Mutating an antibody Fv against V/A-type ATPase subunit F

The target is V/A-type H+-transporting ATPase subunit F from Saccharopolyspora.

Target sequence: MGTVVAIGEWARVQGWGLVGVEIRGGEDAAAVQLSWDSLGDDVSVVILTPAAAEALDHRLDGSALPLVAVMPP

Starting Fv, numbered sequentially along each chain: VH: QVQLVQSGAEVKKPGSSVKVSCKASGYTFAIYAMHWVRQAPGQGLEWIGWIITFFGEIEYNEKFKGKATITADESTNTAYMELSSLRSEDTAVYYCARSSFLSGGAYWGQGTLVTVSS VL: DIQMTQSPSTLSASVGDRVTITCRSSQSLYNEEVKNRLEWYQQKPGKAPKLLIYKASRLQSGVPARFSGSGSGTEFTLTISSLQPDDFATYYCFQNTYYPYTFGQGTKVEVK

In silico complex, binder last:
């Protein structure tokens, strides 16, 4: 079973911690990039805020892993 | 390869309802938004709403609240849209479309014609 | 609701022409969360729309490089650098920045 990680602004992602999702910093684009770059091979699903998805941009293109779920705006 | 296959054309009487299905394959159904869009004959496109089952979220265009009900069944990878209290102006082709992460409609179903006539 | 107005409504053109279609929104499509989410679609009779451009200027995979998009805020353009026979169709702009998402009324590109 792989790890689930959430990346984005604290106010939007903090609730995921209550169900065992690891929270990574994402208040701005630089923080999002660092959090994304720190993901280990054990991460199976990443939950992104809409702003985090925008910051990652084309880095989300074409890759099947990890699975990415973007929260609605 | 992503495929969206919709149910067949329907002819309905005013006052009845219709439920259009959109069966998805080739991707993880729950994590992408499924949109519904309509096009009345000879007219432009209108956005109805979307569903994302991973988050348990549905968004409607206010114009279609009370008219359209969007649901999905993850066990069959199928999205549904039900139209109630049908009127002749509900005659249109109804499309499902899957978002990408940064776009609204990368993949489209073939469309379902719903004709409402007495 | 954000109204999307396309011009022209109909455009007559020949193969090889440079074609430009404009789309104007009734309010800015920019916000900090998702930026300018403006898309262009091509539709042929009896077919579903096909995505060409997203995020105002990004070319969708598999779409020919002769298509390009530009603009921000309230004014956006779709350009076809050298019109091909396959490009005679109706084109729609679509904003997915603010709910409800809305389409332009369409621009029909037809044979001169």
């Amino acid at each position: 079973m792989g790890t689930v990680v959430a990346i984005g602004e604290w106010a939007r992602v903090q609730g995921w911690g209550l169900v065992g999702v690891e929270i990574r910093g994402g208040e701005d684009a630089a923080a999002v990039q660092l959090s994304w770059d720190s993901l280990g091979d054990d991460v199976s699903v990443v939950i992104l805020t809409p702003a985090a998805a925008e910051a990652l941009d084309h880095r989300l293109d074409g890759s099947a892993l990890p699975l990415v779920a973007v929260m609605p705006p | 390869q992503v495929q969206l296959v919709q149910s067949g054309a329907e002819v309905k009487k005013p006052g009845s309802s219709v439920k259009v299905s959109c069966k998805a394959s080739g991707y993880t159904f729950a994590i992408y938004a499924m949109h519904w869009v309509r096009q009345a004959p000879g007219q432009g496109l209108e956005w109805i709403g979307w569903i994302i089952t991973f988050f348990g979220e549905i968004e409607y265009n206010e114009k279609f609240k009370g008219k359209a009900t969007i649901t999905a069944d993850e066990s069959t990878n199928t999205a549904y849209m039900e139209l109630s209290s049908l009127r002749s102006e509900d005659t249109a082709v109804y499309y499902c479309a899957r978002s990408s992460f940064l776009s609204g409609g990368a993949y489209w179903g073939q469309g379902t014609l719903v004709t409402v006539s007495s | 609701d954000i109204q999307m107005t396309q011009s022209p409504s109909t455009l007559s053109a020949s193969v090889g022409d440079r074609v430009t279609i404009t789309c104007r929104s009734s309010q800015s499509l920019y916000n900090e969360e998702v930026k300018n989410r403006l898309e262009w679609y091509q539709q042929k009779p009896g077919k579903a729309p096909k995505l060409l451009i997203y995020k105002a200027s990004r070319l969708q995979s598999g779409v020919p490089a002769r298509f390009s998009g530009s603009g921000s805020g309230t004014e956006f353009t779709l350009t076809i650098s050298s019109l091909q026979p396959d490009d005679f169709a109706t084109y729609y702009c679509f904003q997915n920045t603010y709910y409800p998402y809305t389409f332009g009324q369409g621009t029909k590109v037809e044979v001169k």

Every structure here is computed, and every statement about binding rests on a prediction of the interface, with nothing measured.

The first variant carries light-chain K35→R, and predicted binding is essentially unchanged. This CDR-L1 lysine only grazes target E54, and arginine does the same. Exchanging one long positive side chain for another at the rim seems to matter little. The starting design remains the parent.

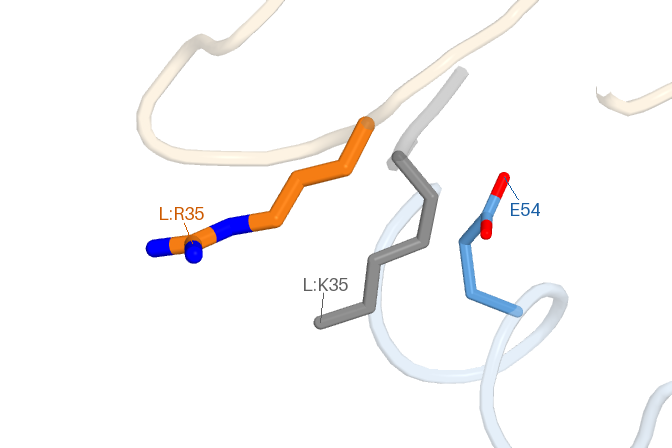
Light-chain K35→R near target E54, with the old side chain in gray, the new one in orange and target residues in blue. Each close-up shows one of several predicted models, with close polar atoms joined by dashes; only those that persist from model to model count as bonds in the text.

Light-chain K35→I with light-chain Y54→P comes out behind in the prediction. Isoleucine loses the lysine's faint contact with target E54, while framework position 54 has no steady target contact before or after. Light-chain R58 gains a salt bridge to target D61, yet the variant is dropped. Removing a positive charge near an acidic surface could be costly, as could a proline that strains the backbone beside CDR-L2; the two cannot be separated here.

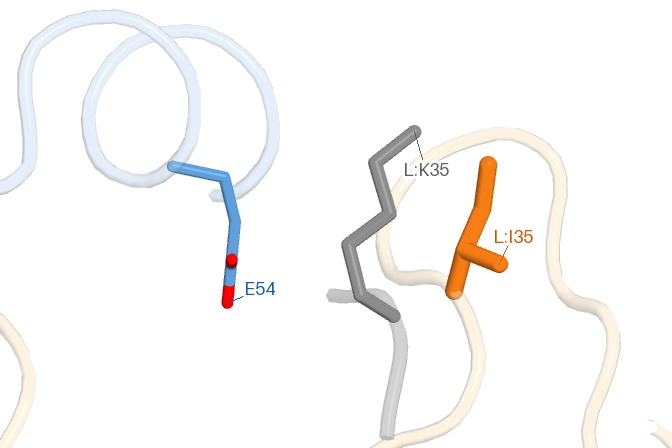
Light-chain K35→I beside target E54.

Heavy-chain F54→V, on its own, is predicted to weaken binding. The CDR-H2 phenylalanine rests against I47 and A69 on the target's strands, whereas valine only brushes A69. Both side chains are hydrophobic, so the likely problem is reach: valine is too short to cover this patch. The parent keeps F54.

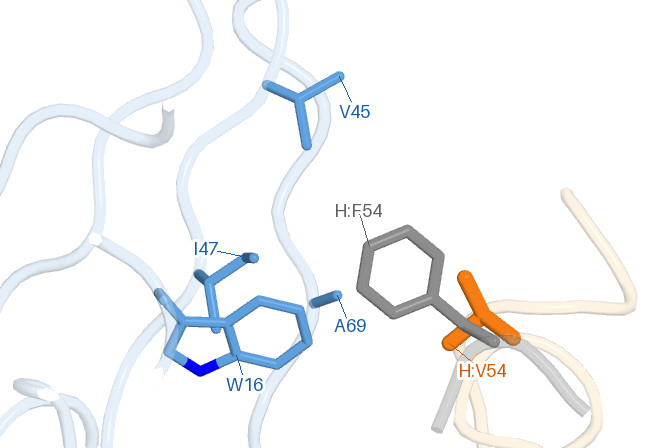
Heavy-chain F54→V with target W16, V45, I47 and A69.

With heavy-chain F54→M and F55→L, predicted affinity decreases sharply. In the parent, F55 sits among target W16, I47, A69, V70, M71 and P72, extending the nonpolar surface that F54 covers. The variant cannot be placed on the target with confidence, so its contacts are unknown. Flexible aliphatic side chains may be poor substitutes for two broad, flat rings.

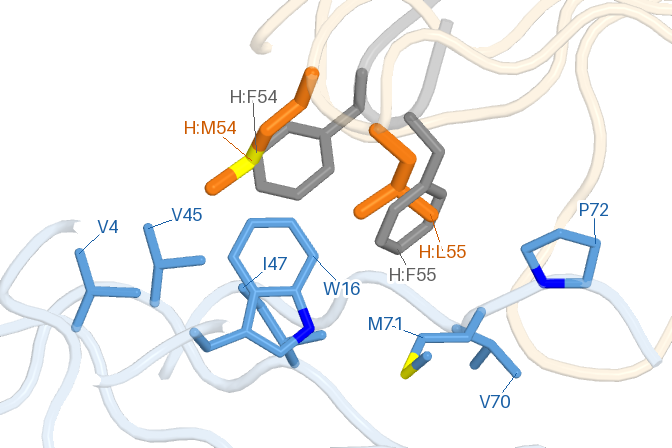
Heavy-chain F54→M and F55→L with target V4, W16, V45, I47, V70, M71 and P72.

Heavy-chain F55→Y plus light-chain V34→L ranks far worse, and no reliable binding geometry emerges. Tyrosine keeps the ring but adds a hydroxyl, which may lack room or a hydrogen-bond partner in the nonpolar site around target W16 and I47. V34, in CDR-L1, only skims target P50 and E54 in the parent, though a larger leucine there could also contribute.

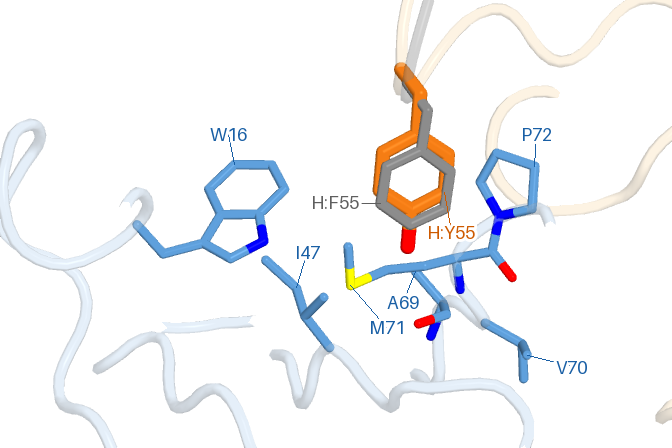
Heavy-chain F55→Y with target W16, I47 and A69 through P72.

For heavy-chain F54→L with light-chain E33→D, predicted binding is much weaker. The placement of the Fv becomes uncertain. Leucine replaces the ring over target I47 and A69, and aspartate shortens a CDR-L1 side chain that forms a salt bridge with target R12 and lies against P50 and A51. This variant alone cannot show which matters more.

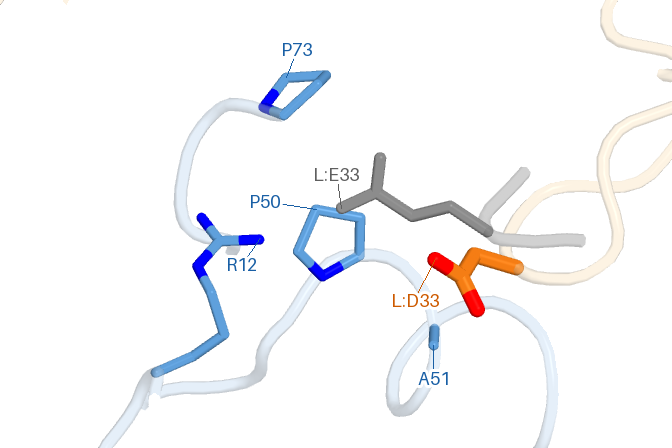
Light-chain E33→D with target R12, P50, A51 and P73.

Pairing light-chain E33→D with light-chain R58→T leaves the prediction about level with the parent. Aspartate still touches target A51, but loses R12 and P50 and sits near the like charge of target E9. Threonine gives up the CDR-L2 salt bridge to target D57. Elsewhere, heavy-chain F54 picks up target V45, and light-chain K35 settles against target E54 as heavy-chain L102 leaves it. These two salt bridges appear dispensable, which points to F54→L as the likelier cause of the previous loss. The parent stays.

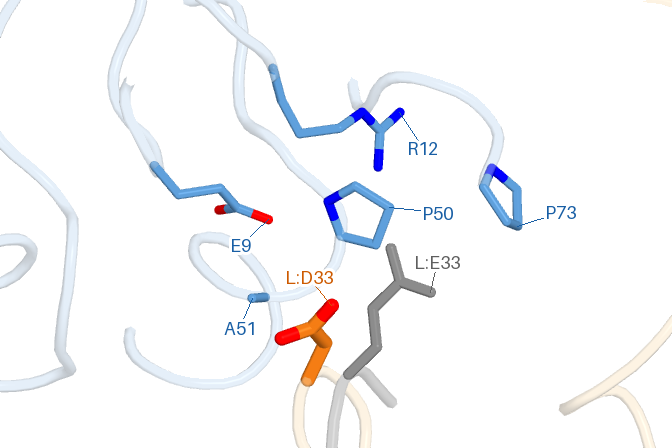
Light-chain E33→D with target E9, R12, P50, A51 and P73.

Heavy-chain F55→L and L102→D together come out far behind in the prediction, without a dependable model of the complex. In the parent, CDR-H3 L102 leans on target A53, E54 and D57. An aspartate there would face acidic side chains and probably be repelled, while leucine at 55 again removes the ring next to target W16.

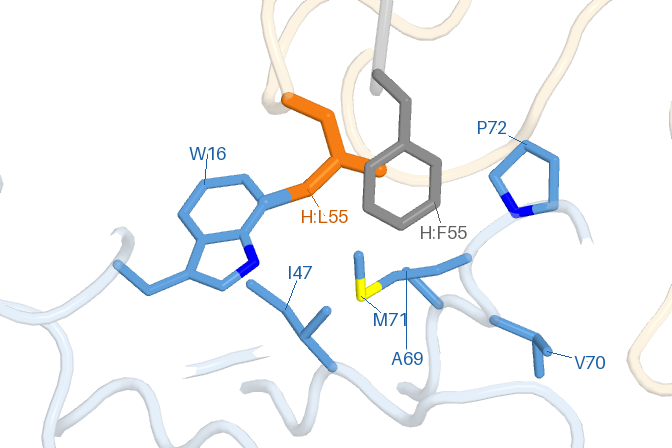
Heavy-chain F55→L with target W16, I47 and A69 through P72.

The combination of heavy-chain F55→D and F101→D is predicted to weaken binding greatly. The parent's F101, in CDR-H3, contacts target L60, V68 and V70, so both mutations put a charge where a ring meets nonpolar surface. No trustworthy pose results. Burying carboxylates without partners costs them their water, a plausible reason for the loss.

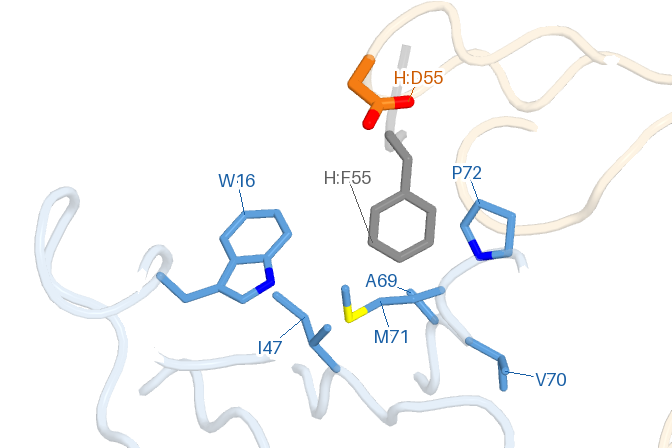
Heavy-chain F55→D, laid onto the parent's pose, with target W16, I47 and A69 through P72.

Predicted affinity falls steeply with heavy-chain F54→L and E57→T, and the binding mode is unresolved. The parent's E57, in CDR-H2, lies against target P72, which a shorter threonine might not reach. F54→L has now accompanied a large loss with two different partners, strengthening the suspicion that leucine fits poorly over target I47 and A69.

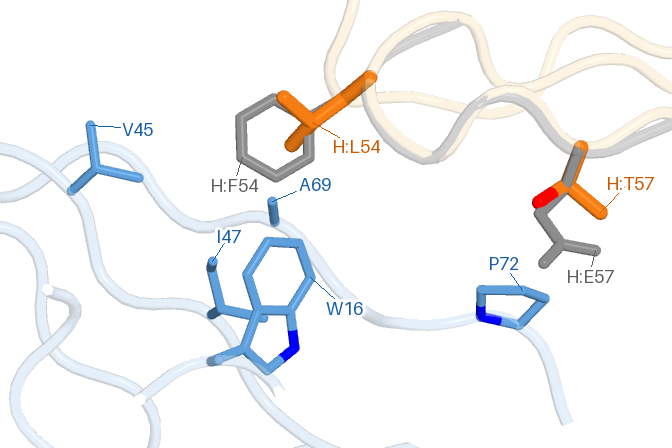
Heavy-chain F54→L and E57→T with target W16, V45, I47, A69 and P72.

Heavy-chain F54→M with F55→W ranks much worse than the parent. Again the Fv finds no convincing position. Tryptophan is aromatic but may be too bulky for the space between target W16 and M71. Because the neighboring ring is replaced too, the loss cannot be assigned to tryptophan alone.

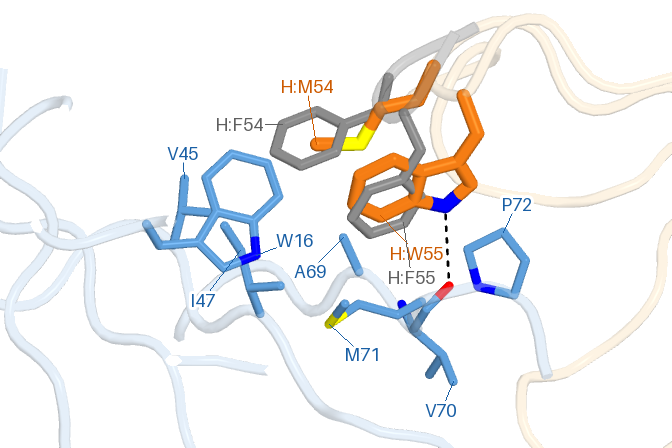
Heavy-chain F54→M and F55→W with target W16, V45, I47 and A69 through P72.

A variant combining heavy-chain I52→V and F55→W with light-chain E33→Q and Y99→G has far weaker predicted binding. Its pose is too uncertain to read. Besides enlarging F55, it trims CDR-H2 I52 against target P72, neutralizes the partner of target R12, and removes a CDR-L3 ring that grazes target P73. The result fits a sensitive position 55, although any of these mutations could contribute.

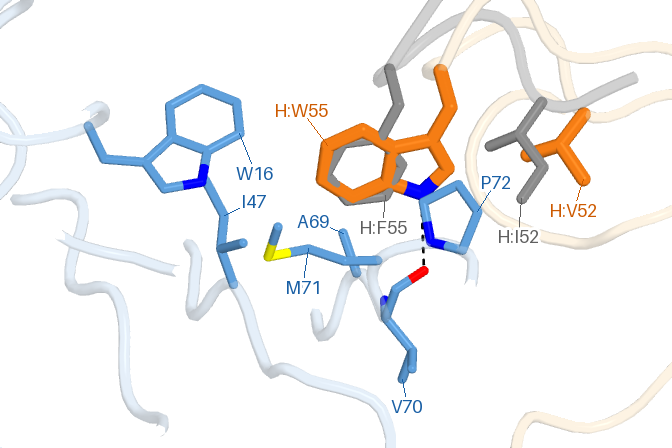
Heavy-chain I52→V and F55→W with target W16, I47 and A69 through P72.

With heavy-chain I31→V and F101→W, predicted affinity increases. In CDR-H1, valine keeps isoleucine's contacts with target L67 and A69. Tryptophan is modelled against target P72 and P73, away from the L60, V68 and V70 patch that phenylalanine occupies. Heavy-chain T28 also gains target L67, and heavy-chain F54 gains V45. A broad indole suits proline rings, but the gain could equally come from a closer fit along the strands. Both mutations carry forward into the new parent.

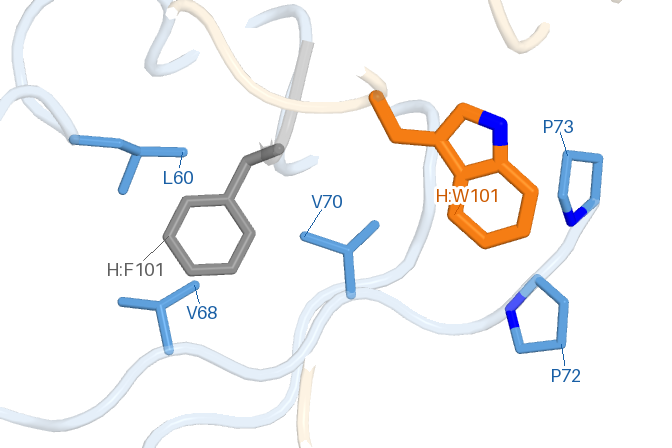
Heavy-chain F101→W with target L60, V68, V70, P72 and P73.

Light-chain K35→R on this parent makes no appreciable difference to predicted binding. The lysine's slight contact with target E54 disappears, and neighboring light-chain V34 meets E54 instead. As before, arginine finds no salt bridge, and it is not kept.

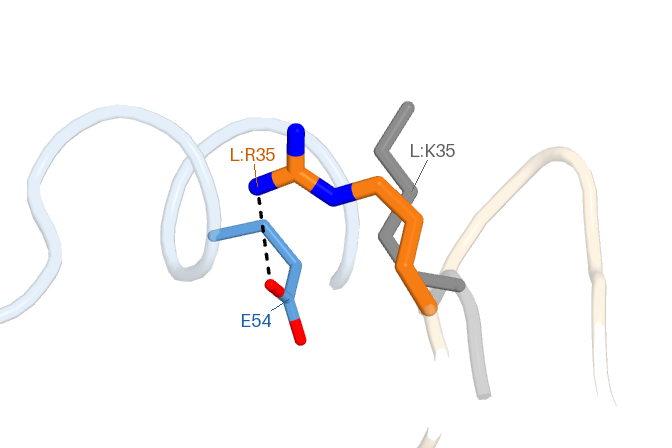
Light-chain K35→R in the updated parent, near target E54.

Heavy-chain T28→A, F54→E and S103→N, together with light-chain R37→Q, put the variant far behind in the prediction. It has no well-defined pose. Glutamate brings a charge to the nonpolar patch of target V45, I47 and A69, and glutamine removes the CDR-L1 salt bridge to target E54. T28 touches target L67 in the parent, and S103 just reaches target D61. The charge at 54 is a natural suspect, but it is not isolated.

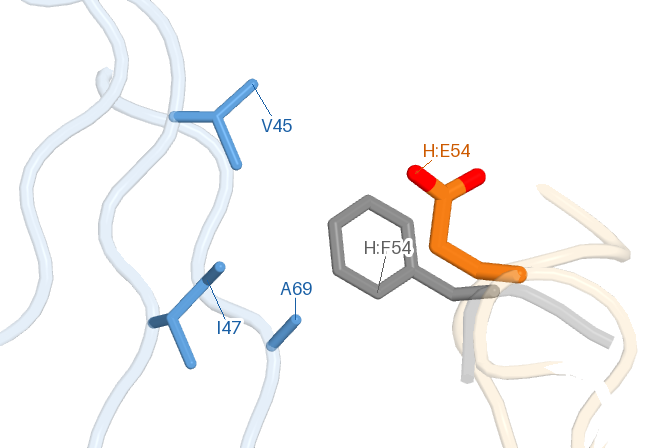
Heavy-chain F54→E, laid onto the parent's pose, with target V45, I47 and A69.

The single mutation heavy-chain A33→Y is predicted to strengthen binding. This CDR-H1 alanine makes no steady contact with the target. Tyrosine donates or accepts a hydrogen bond at the backbone of target V70 and lays its ring against P72, apparently filling unused space while satisfying its hydroxyl. Heavy-chain E57 also gains contact with target P72, light-chain E33 with target A51, and light-chain R58 hydrogen-bonds to target H58. Y33 joins the parent.

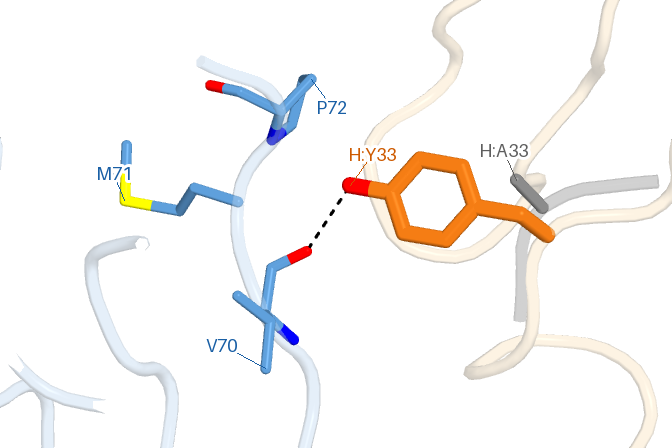
Heavy-chain A33→Y with target V70, M71 and P72.

Heavy-chain G104→A and G105→L with light-chain Y30→S and Y99→F come out ahead in the prediction. Of these, only F99 steadily touches the target, resting on P73 where tyrosine merely grazed it. Heavy-chain W101 gains target D57 and L60, and light-chain V34 gains target E54. Meanwhile heavy-chain L102 loses target L60, light-chain E33 loses target A51, and light-chain R58 loses its hydrogen bond to target H58. Replacing the glycines may stiffen or reshape CDR-H3, but the contacts do not single out a cause. All four mutations carry forward.

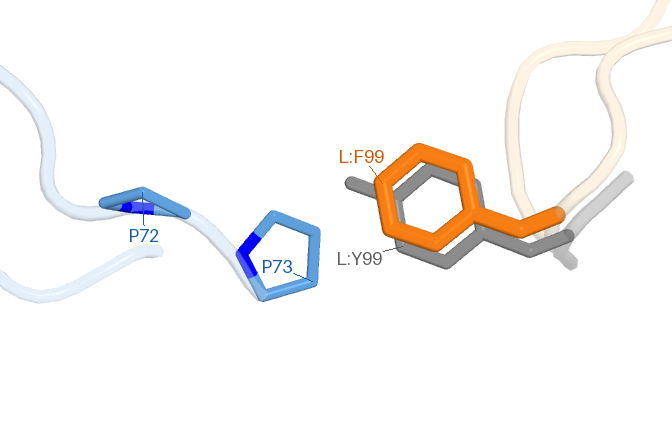
Light-chain Y99→F with target P72 and P73.

Heavy-chain F54→G and F55→D with light-chain E33→I and Y54→A rank far worse, and the complex cannot be modelled with confidence. Both CDR-H2 rings are gone, leaving no side chain over target V45 and a charge facing W16 and I47. Isoleucine also cannot pair with target R12, while light-chain Y54 has no steady contact to lose. Stripping the hydrophobic center is the most plausible explanation, and the parent stands.

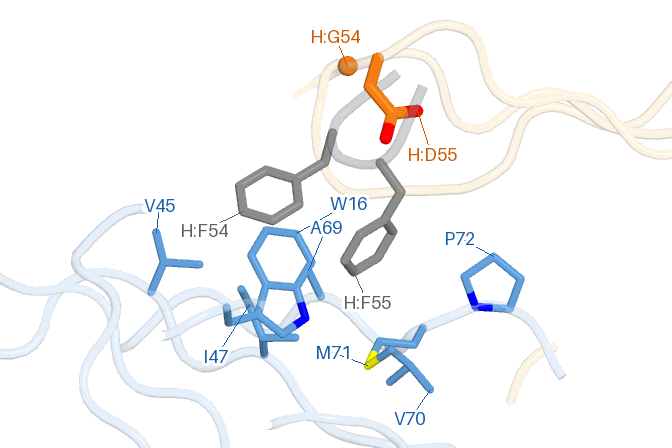
Heavy-chain F54→G and F55→D, laid onto the parent's pose, with target W16, V45, I47 and A69 through P72.

The best design therefore carries heavy-chain I31→V, A33→Y, F101→W, G104→A and G105→L, with light-chain Y30→S and Y99→F. Its predicted binding is far stronger than that of the starting Fv, and its interface is modelled with confidence.

Final sequence: VH: QVQLVQSGAEVKKPGSSVKVSCKASGYTFAVYYMHWVRQAPGQGLEWIGWIITFFGEIEYNEKFKGKATITADESTNTAYMELSSLRSEDTAVYYCARSSWLSALAYWGQGTLVTVSS VL: DIQMTQSPSTLSASVGDRVTITCRSSQSLSNEEVKNRLEWYQQKPGKAPKLLIYKASRLQSGVPARFSGSGSGTEFTLTISSLQPDDFATYYCFQNTYFPYTFGQGTKVEVK

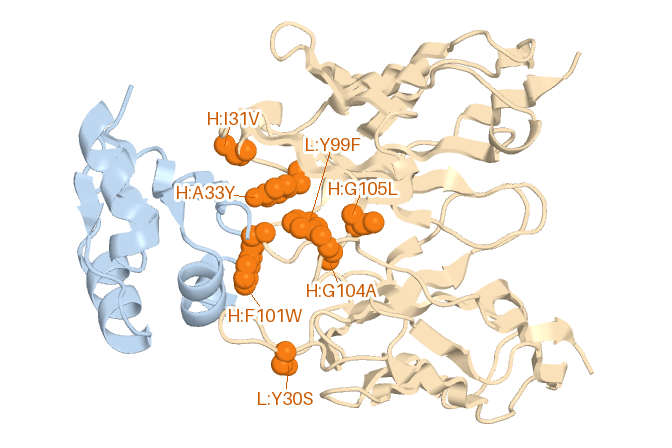
The whole final complex, with the target in pale blue, the binder in pale orange and side chains that differ from the start as orange spheres.

Against this target, the predictions favor aromatic coverage of the nonpolar surface formed by W16, V45, I47 and A69 through P73. Phenylalanine is preferred at heavy-chain 54 and 55. Every variant replacing either ranks worse, though only F54→V is tested alone. Tyrosine at heavy-chain 33 is the one isolated gain, combining a ring against target P72 with a hydrogen bond to the V70 backbone.

Tryptophan at heavy-chain 101 and phenylalanine at light-chain 99 belong to favored combinations. In the final model, W101 lies against target A53, E54, D57, L60 and V70, having left its earlier site by the prolines, and F99 covers target P73. Small side chains at heavy-chain 28 and 31 suffice beside target L67 and A69.

At the acidic edge, the final model pairs light-chain R37 and K55 with target E54, and light-chain R58 with target D57. The R58 bridge and that from light-chain E33 to target R12 look less important, and arginine at light-chain 35 adds nothing evident. Above all, the predictions argue against shrinking or otherwise replacing the CDR-H2 phenylalanines, and against placing acidic side chains on the nonpolar patch or facing target E54 and D57.